# Reading a nanobody interface on a plasmid stabilization protein

The target is a plasmid stabilization system protein from Archaeoglobaceae, or possibly one domain of it.

Target sequence: MNEVLLHKRVVKFLDKLDKRRKESILKVLKSLENFPLIRADIKKIGNRTYRMRTGDLRIIFDYIKDEDKIFVKLVDFRGKVYKKM

Starting nanobody: QVKLEESGGGSVQTGGSLRLTCAASGRTSSIYSMGWFRQAPGKEREFVSGIFLGSGRTGYADSVKGRFTISRDNAKNTVDLQMNSLKPEDTAIYYCAAVVFPSDDDDGDVKFYWGQGTQVTVSS

Backbone model:
């Protein structure tokens, strides 16, 4: 349904993870092909920008509906707030 | 604000066909897309097929491509799933889903609505 494209920093983030964790996240990112028909907590946070939360992941992406494209800008783990304190 | 009702489930033998219908009611003009998920015993609910109600563009899970066809009737607010060449692996509860976006100028939750599900059983 959608073409899913990854920002360079997302690719670098994934390359730092162990194999099992990387594969799990790639499965979640592949599900964006079916956006908006995916089972996740999704919020529109800008003109074309969305935040998806699933498990311990936060994913920020742009949805370009005229082109059926999703551009993944950020993937991180939701627990980082406590580490900043 | 959106209610979904599935129909057309049942039992068939391998190679048979079934047609599922999902009827939407309530604030149906706000629905962006509709589709089907399925859940077999002991498995997670998985995407089957979807359709954008504006453009009519469709998508399918790899496991059903070529065998299932999704279609819409915007006047009736229904979406159908024609399931051909059914296999025992297609046995599941099939759920209709609908998605509503916030308006273009607003931020907010992308809202997901589910039907109650309809059983499809495919025997050998």
């Amino acid at each position: 349904m959608n073409e899913v494209l990854l920002h360079k920093r997302v690719v670098k983030f994934l390359d730092k993870l162990d194999k099992r964790r990387k594969e799990s996240i790639l499965k979640v990112l592949k599900s964006l092909e079916n956006f908006p028909l995916i089972r996740a907590d999704i919020k529109k946070i800008g003109n074309r920008t969305y935040r998806m939360r699933t498990g311990d992941l936060r994913i920020i992406f742009d949805y370009i509906k005229d082109e059926d494209k999703i551009f993944v800008k950020l993937v991180d783990f939701r627990g980082k707030v406590y580490k900043k304190m | 604000q959106v209610k979904l009702e599935e129909s057309g489930g049942g039992s068939v033998q391998t190679g048979g066909s079934l047609r599922l219908t999902c009827a939407a009611s309530g604030r149906t003009s706000s629905i962006y897309s509709m589709g089907w998920f399925r859940q077999a015993p002991g498995k997670e609910r998985e995407f089957v097929s979807g359709i954008f109600l504006g453009s009519g563009r469709t998508g399918y899970a790899d496991s059903v491509k070529g065998r299932f066809t999704i279609s819409r009737d915007n006047a009736k607010n229904t979406v159908d799933l024609q399931m051909n060449s059914l296999k025992p692996e297609d046995t599941a509860i099939y759920y209709c889903a609908a998605v509503v976006f916030p308006s273009d100028d607003d931020d907010g939750d992308v809202k997901f609505y589910w039907g109650q599900g309809t059983q499809v059983t495919v025997s050998s």

The target's site includes a loop from Phe35 to Arg39, a strand from Asp41 to Lys44 and the loop after it, along with Met1, Asn2, Tyr50, Tyr63, Lys65 and Asp68. Numbering is sequential along each chain, with no antibody scheme.

Every structure and outcome here is computed, and none is measured. Each variant is built on and compared with the template, the best design so far. Swapped residues always belong to the binder.

## 1. Tyr32 to Leu

How does swapping Tyr32 to Leu in CDR1 alter the interaction with the target?

Result: The predicted interaction is greatly diminished. Tyr32 rests on the target's Pro36 and Tyr63 and hydrogen-bonds to the latter. With leucine, the binder cannot be placed reliably, suggesting that this spot prefers a flat, polar ring.

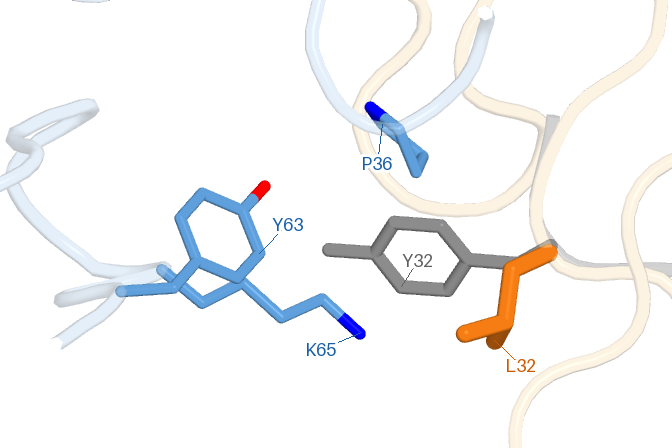
Tyr32 to Leu near Pro36, Tyr63 and Lys65, with the old side chain gray, the new one orange and target residues blue. Only one of the repeated predictions is pictured each time, with dashes for its possible hydrogen bonds; the discussion ignores those that don't recur across predictions.

## 2. Val110 to Met

Does Val110 to Met in CDR3 improve, impair or maintain binding?

Result: It likely impairs binding severely. Val110 pairs its backbone with the target's Ile42 and nestles against Ile42 and Tyr50. No dependable complex emerges with methionine, perhaps because β-branched valine better suits strand pairing.

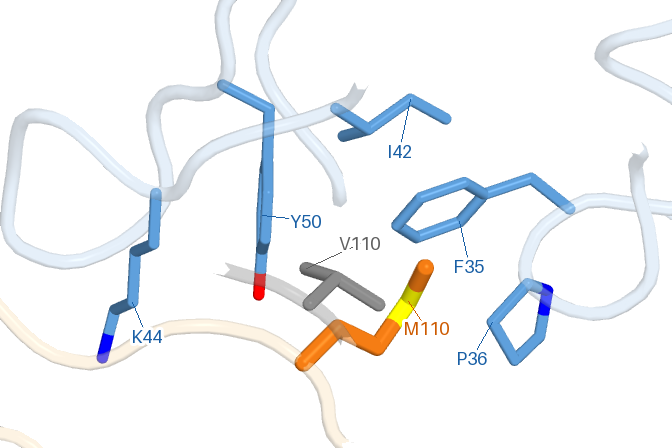
Val110 to Met, with the target's Ile42, Lys44 and Tyr50.

## 3. Asp109 to Asn, Val110 to Ala

Is the target held more firmly with Asp109 to Asn and Val110 to Ala?

Result: No, far less firmly in the prediction. Asparagine removes a negative charge near the target's Asp41, while alanine trims the side chain touching Ile42 and Tyr50. The binder's position becomes uncertain. Lost packing is a plausible cause, but neither swap is isolated.

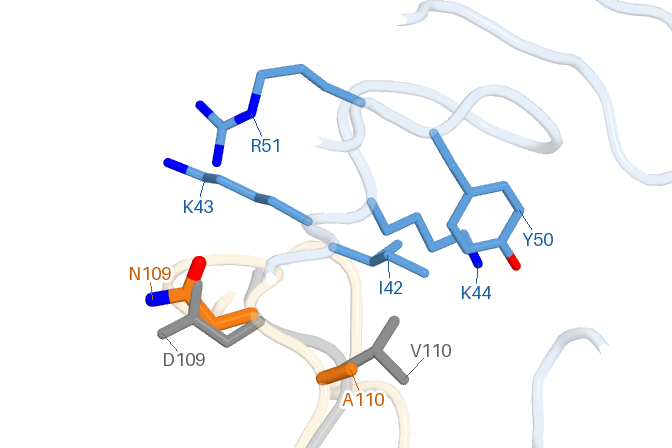
Asp109 to Asn and Val110 to Ala, with the target's Ile42, Lys43 and Tyr50.

## 4. Tyr32 to His

What does Tyr32 to His do to the interaction?

Result: The modelled interaction is enhanced, and this variant becomes the template. Histidine keeps the contact with the target's Pro36 and the hydrogen bond to Tyr63, and also reaches Lys65. Binder Ser33 and Phe52 gain packing, though CDR3 loses some hold on target Lys44. Unlike leucine, histidine retains a polar ring, which may explain their different fates.

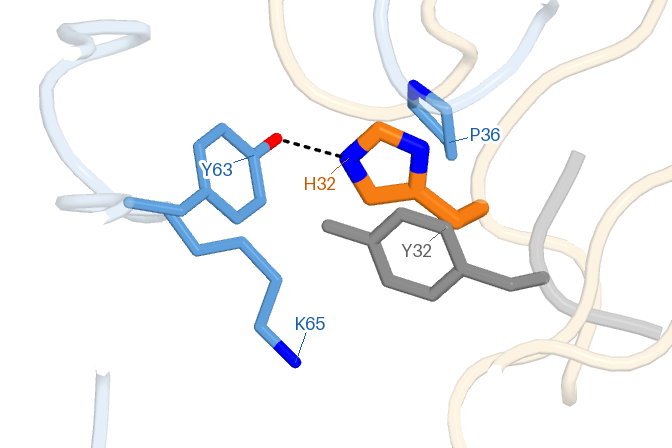
Tyr32 to His, with the target's Pro36, Tyr63 and Lys65.

## 5. Gly50 to Ser

Would Gly50 to Ser in CDR2 help binding, harm it or leave it alone?

Result: It likely harms binding greatly. Gly50 only grazes the target's Met1 and Leu37. Serine presses on Leu37, but binder Ser33 loses that same residue and Phe52 leaves target Met1. Even a small side chain may crowd this spot.

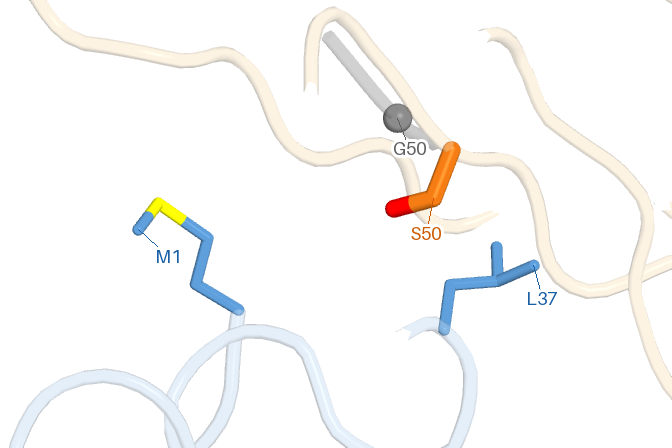
Gly50 to Ser, with the target's Met1 and Leu37.

## 6. Phe52 to Gly, Asp109 to Gln

Do Phe52 to Gly in CDR2 and Asp109 to Gln in CDR3 give a firmer grip?

Result: No, the predicted grip is weaker. Phe52 covers the target's Met1, Asn2, Phe35, Pro36 and Asp68, whereas glycine makes no lasting contact. Residue 109 trades the target's Lys43 and Lys44 for hydrogen bonds to Asp41 and the Ile42 backbone. These may not repay the lost ring, though the effects cannot be separated.

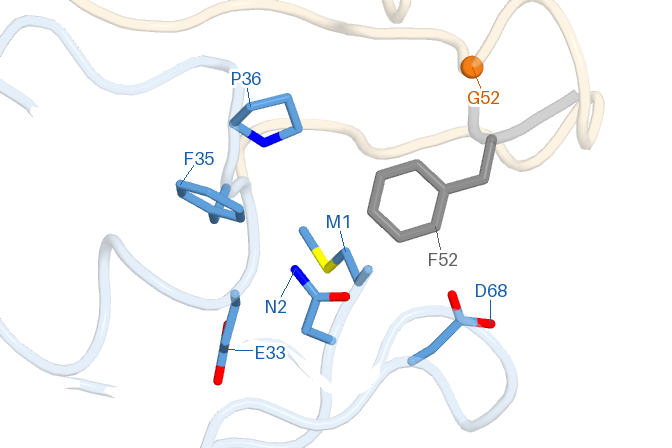
Phe52 to Gly, with the target's Met1, Asn2, Phe35, Pro36 and Asp68.

## 7. Phe52 to Thr, Leu53 to Met

How do Phe52 to Thr and Leu53 to Met change the interaction?

Result: The computed interaction is diminished. Threonine keeps none of the phenylalanine's contacts, and residue 53 has no stable partner before or after. The vacated patch seems the likelier cause.

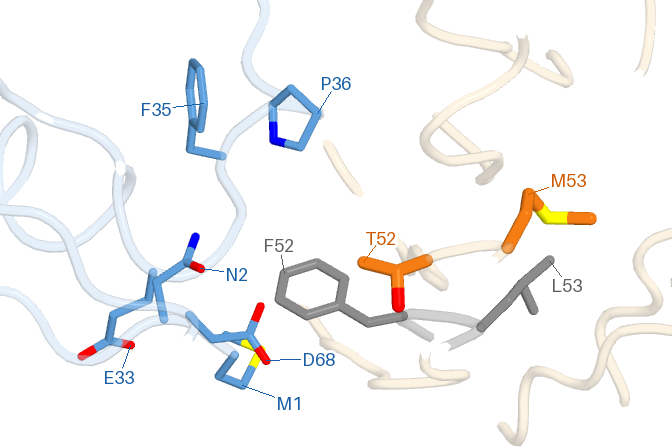
Phe52 to Thr and Leu53 to Met, with the target's Met1, Phe35, Pro36 and Asp68.

## 8. Ser33 to Ala

Is binding improved, impaired or maintained by Ser33 to Ala in CDR1?

Result: It is likely much impaired. Alanine keeps serine's contact with the target's Leu37 and adds Pro36, yet neighboring binder His32 loses Pro36, Tyr63 and Lys65. The serine hydroxyl may help hold CDR1 in shape.

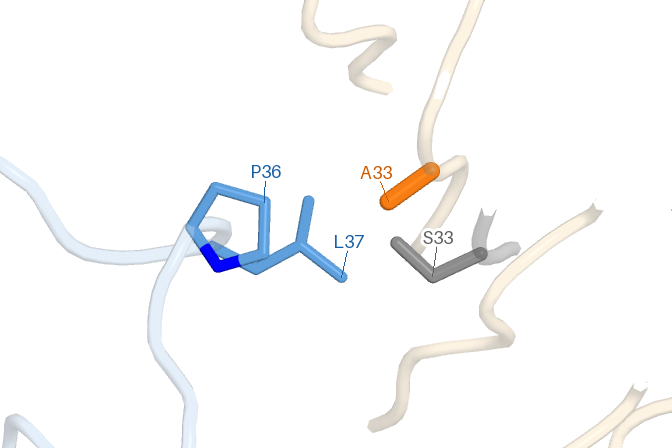
Ser33 to Ala, with the target's Pro36 and Leu37.

## 9. Gly35 to Tyr, Phe101 to Tyr

Does the binder hold on more firmly with Gly35 to Tyr in CDR1 and Phe101 to Tyr in CDR3?

Result: No, it is predicted to hold far less firmly. In the template, Gly35 skims the target's Leu37, and Phe101 lies against Phe35, Pro36, Tyr63 and Lys65. The variant finds no convincing placement. Either the new ring at 35 or the added hydroxyl at 101 could be hard to accommodate.

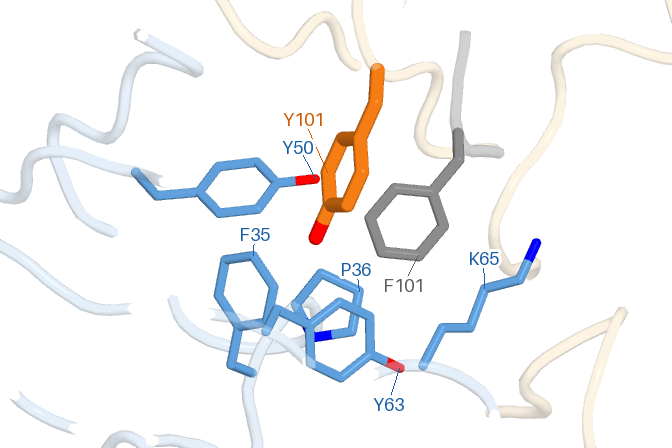
Phe101 to Tyr, with the target's Phe35, Pro36, Tyr63 and Lys65.

## 10. Ser33 to Arg, Gly108 to Gln

What effect do Ser33 to Arg and Gly108 to Gln have on the interaction?

Result: The predicted interaction is sharply diminished. Ser33 sits on the target's Leu37 and Gly108 brushes Lys44, but the variant yields no trustworthy arrangement. Arginine may suit the nonpolar leucine poorly, or CDR3 may need glycine's flexibility.

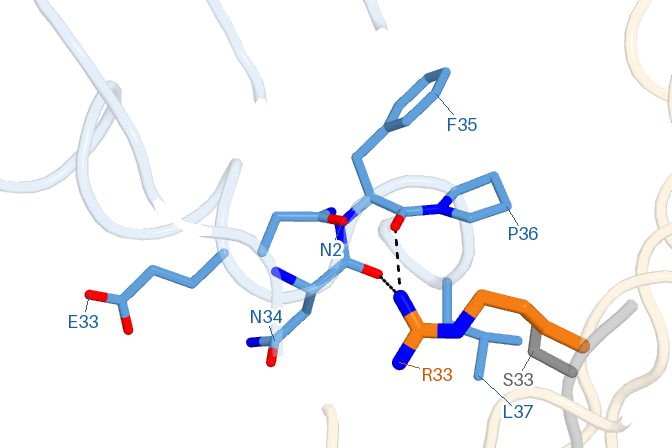
Ser33 to Arg, with the target's Phe35, Pro36 and Leu37.

## 11. Ser33 to Thr, Gly50 to Ser

Do Ser33 to Thr and Gly50 to Ser together improve, impair or maintain binding?

Result: They likely impair it badly. Threonine adds the target's Pro36 to the existing Leu37 contact, and Ser50 again meets Leu37. Binder His32 loses target Tyr63 and Lys65, and Phe52 loses Met1. Ser50 is costly alone, so this shows only that threonine does not rescue it.

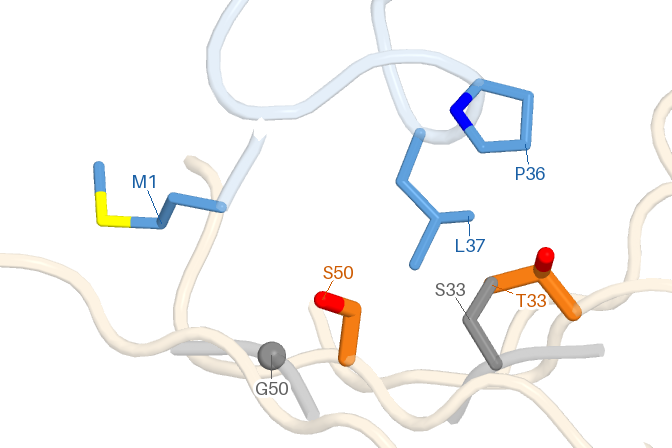
Ser33 to Thr and Gly50 to Ser, with the target's Met1, Pro36 and Leu37.

## 12. Ser33 to Ile, Ile51 to Leu

Is the target bound more firmly after Ser33 to Ile and Ile51 to Leu?

Result: No, much less firmly by prediction. Ser33 contacts the target's Leu37, while Ile51 in CDR2 hardly reaches Met1 and Leu37. The variant's docking is too uncertain to read. Its outcome fits a preference for serine at 33, although Leu51 may contribute.

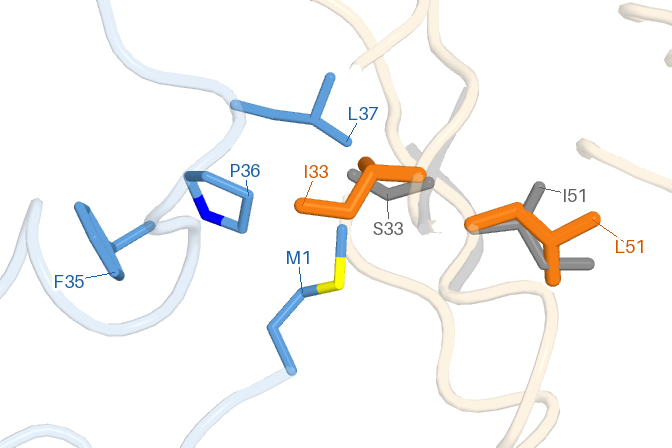
Ser33 to Ile and Ile51 to Leu, laid onto the earlier design's pose, with the target's Met1, Pro36 and Leu37.

## 13. Phe52 to Arg, Phe101 to Met

How is the interaction altered by Phe52 to Arg and Phe101 to Met?

Result: The predicted interaction is enhanced, and both swaps join the template. Where phenylalanine only packed, Arg52 forms a salt bridge with the target's Asp68 and hydrogen-bonds to Asn2, Tyr63 and the Phe35 backbone, while still touching Met1. Flexible Met101 keeps the target's Phe35, Pro36 and Tyr63 and exchanges Lys65 for Tyr50. Binder His32 gives up its bond to Tyr63. Both new residues seem chemically well matched, but neither earns the credit alone.

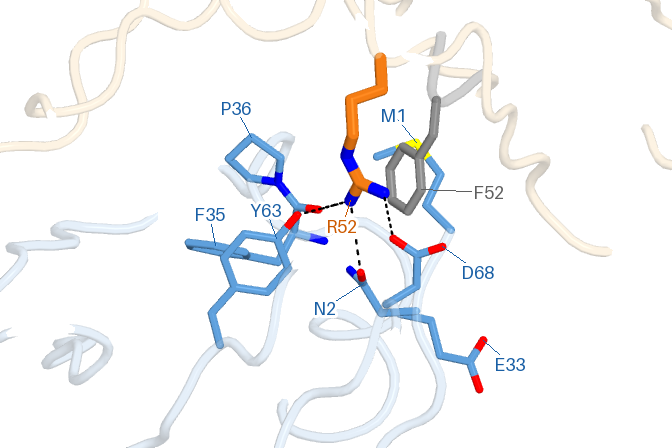
Phe52 to Arg, with the target's Met1, Asn2, Phe35, Tyr63 and Asp68.

## 14. Arg52 to Pro, Phe112 to His

Will Arg52 to Pro, with Phe112 to His in CDR3, improve, impair or maintain binding?

Result: They likely maintain it, and the template stays. Proline abandons all of arginine's contacts. His112 replaces packing on the target's Leu37 and Ile38 with hydrogen bonds to the backbone of Pro36 and Ile38. A gain at 112 may offset a loss at 52, or arginine may matter less than its contacts suggest.

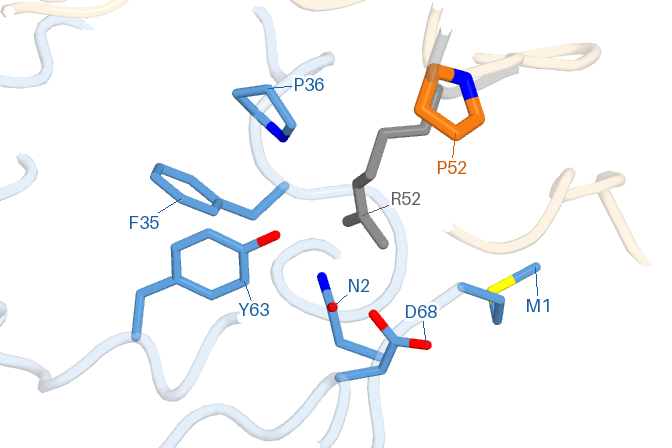
Arg52 to Pro, with the target's Asn2, Phe35, Tyr63 and Asp68.

## 15. Arg57 to Gly, Pro102 to Leu

Do Arg57 to Gly in CDR2 and Pro102 to Leu in CDR3 tighten the hold on the target?

Result: No, the computed hold is far looser. Arg57 makes a salt bridge with the target's Asp68, and Pro102 leans on Lys44. Without them, no credible binding mode appears. Losing either the charge pair or proline's rigidity could be responsible.

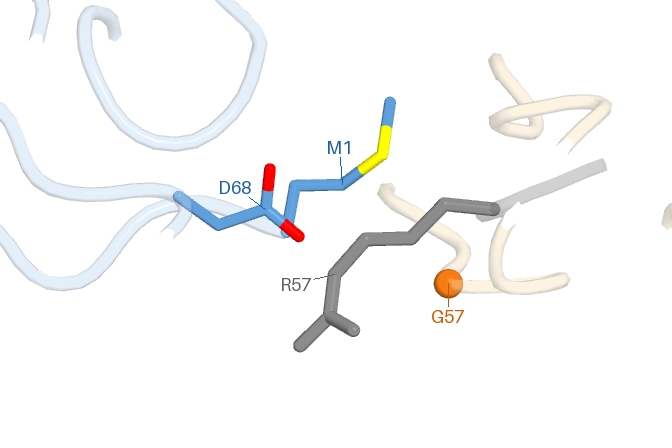
Arg57 to Gly, with the target's Met1 and Asp68.

## 16. Ser103 to Glu, Val110 to Glu

What happens to the interaction with Ser103 to Glu and Val110 to Glu?

Result: The modelled interaction is diminished. Ser103 scarcely meets the target's Lys44, whereas Glu103 bonds to it through its backbone. Glu110, however, loses valine's strand pairing and its packing on the target's Ile42 and Tyr50. A charge probably fits poorly on this hydrophobic patch.

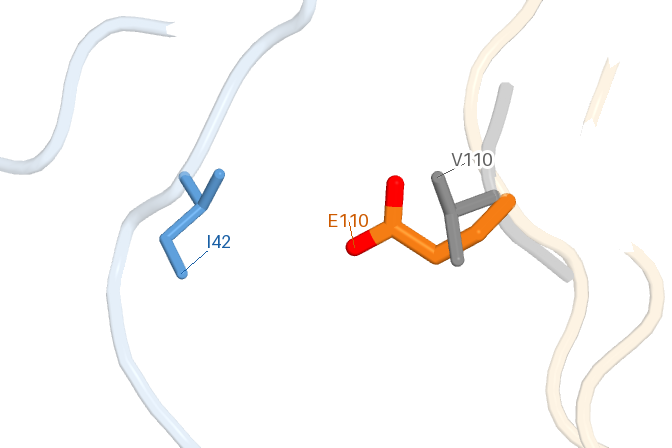
Val110 to Glu, with the old binder laid onto the new pose beside the target's Ile42.

## 17. Asp107 to Leu

Does Asp107 to Leu in CDR3 strengthen, weaken or maintain binding?

Result: It likely maintains binding, and the template is unchanged. Aspartate touches the target's Lys44 and Ile45, with a salt bridge to Lys44 and a hydrogen bond to the Gly46 backbone. Leucine simply packs on all three, while binder Asp109 gains a salt bridge with target Lys43. The exchange appears roughly even.

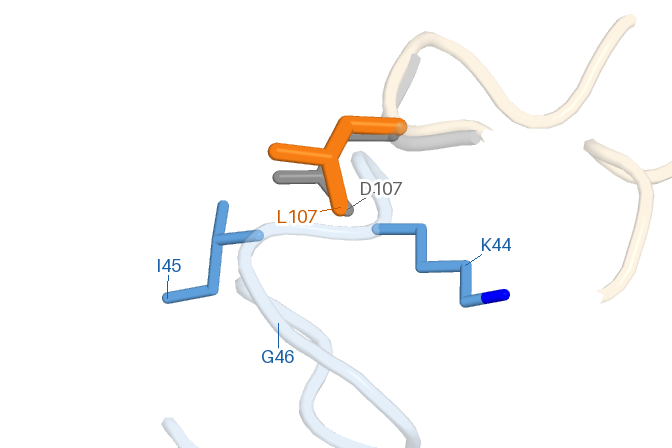
Asp107 to Leu, with the target's Lys44, Ile45 and Gly46.

## 18. Asp107 to Leu, Phe112 to Ile

Is the target held more firmly when Asp107 to Leu comes with Phe112 to Ile?

Result: Yes, more firmly in the prediction, and both swaps are kept. Leu107 again trades polar bonds for packing on the target's Lys44 to Gly46. Ile112 gives up the ring's packing on Leu37 and Ile38 and only skirts Pro36, Ile38 and Arg39. Since Leu107 alone is neutral, the gain points to Ile112, at least in this pairing. The contacts do not explain why.

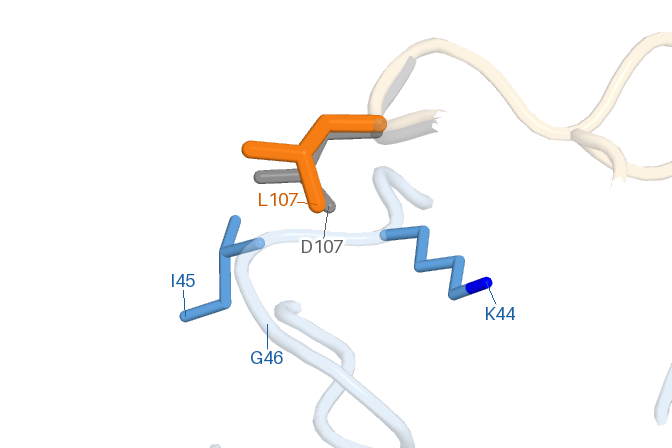
Asp107 to Leu, with the target's Lys44, Ile45 and Gly46.

## What the target wants

The best design carries Tyr32 to His, Phe52 to Arg, Phe101 to Met, Asp107 to Leu and Phe112 to Ile. It is predicted to bind far better than the start, with a confidently modelled interface.

Final nanobody: QVKLEESGGGSVQTGGSLRLTCAASGRTSSIHSMGWFRQAPGKEREFVSGIRLGSGRTGYADSVKGRFTISRDNAKNTVDLQMNSLKPEDTAIYYCAAVVMPSDDDLGDVKIYWGQGTQVTVSS

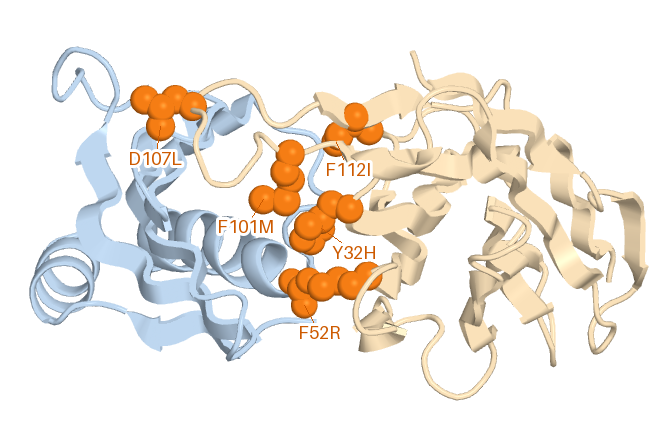
The final complex, with the target pale blue, the binder pale orange and side chains that differ from the start as orange spheres.

The predictions favor close cover of the target's Phe35 to Leu37. The binder supplies a polar ring at 32, serine at 33 and hydrophobic side chains at Val99 and Met101, backed by framework Phe37 and Phe47. Near the target's Asp68 they favor long, positive side chains, Arg52 and Arg57, although Arg52 can be replaced when His112 comes too.

Along the target's Ile42 to Lys44, the favored design pairs backbone through binder Gly108 and Val110, with valine also covering Ile42 and Tyr50. Position 107 accepts aspartate or leucine, and with leucine there, isoleucine is preferred to phenylalanine at 112.

The clearest swaps to avoid are leucine at 32, alanine at 33, serine at 50 and methionine at 110. Every variant that replaces Ser33, Gly50 or Val110 is predicted to bind worse, even when it gains contacts, so these positions are best left alone.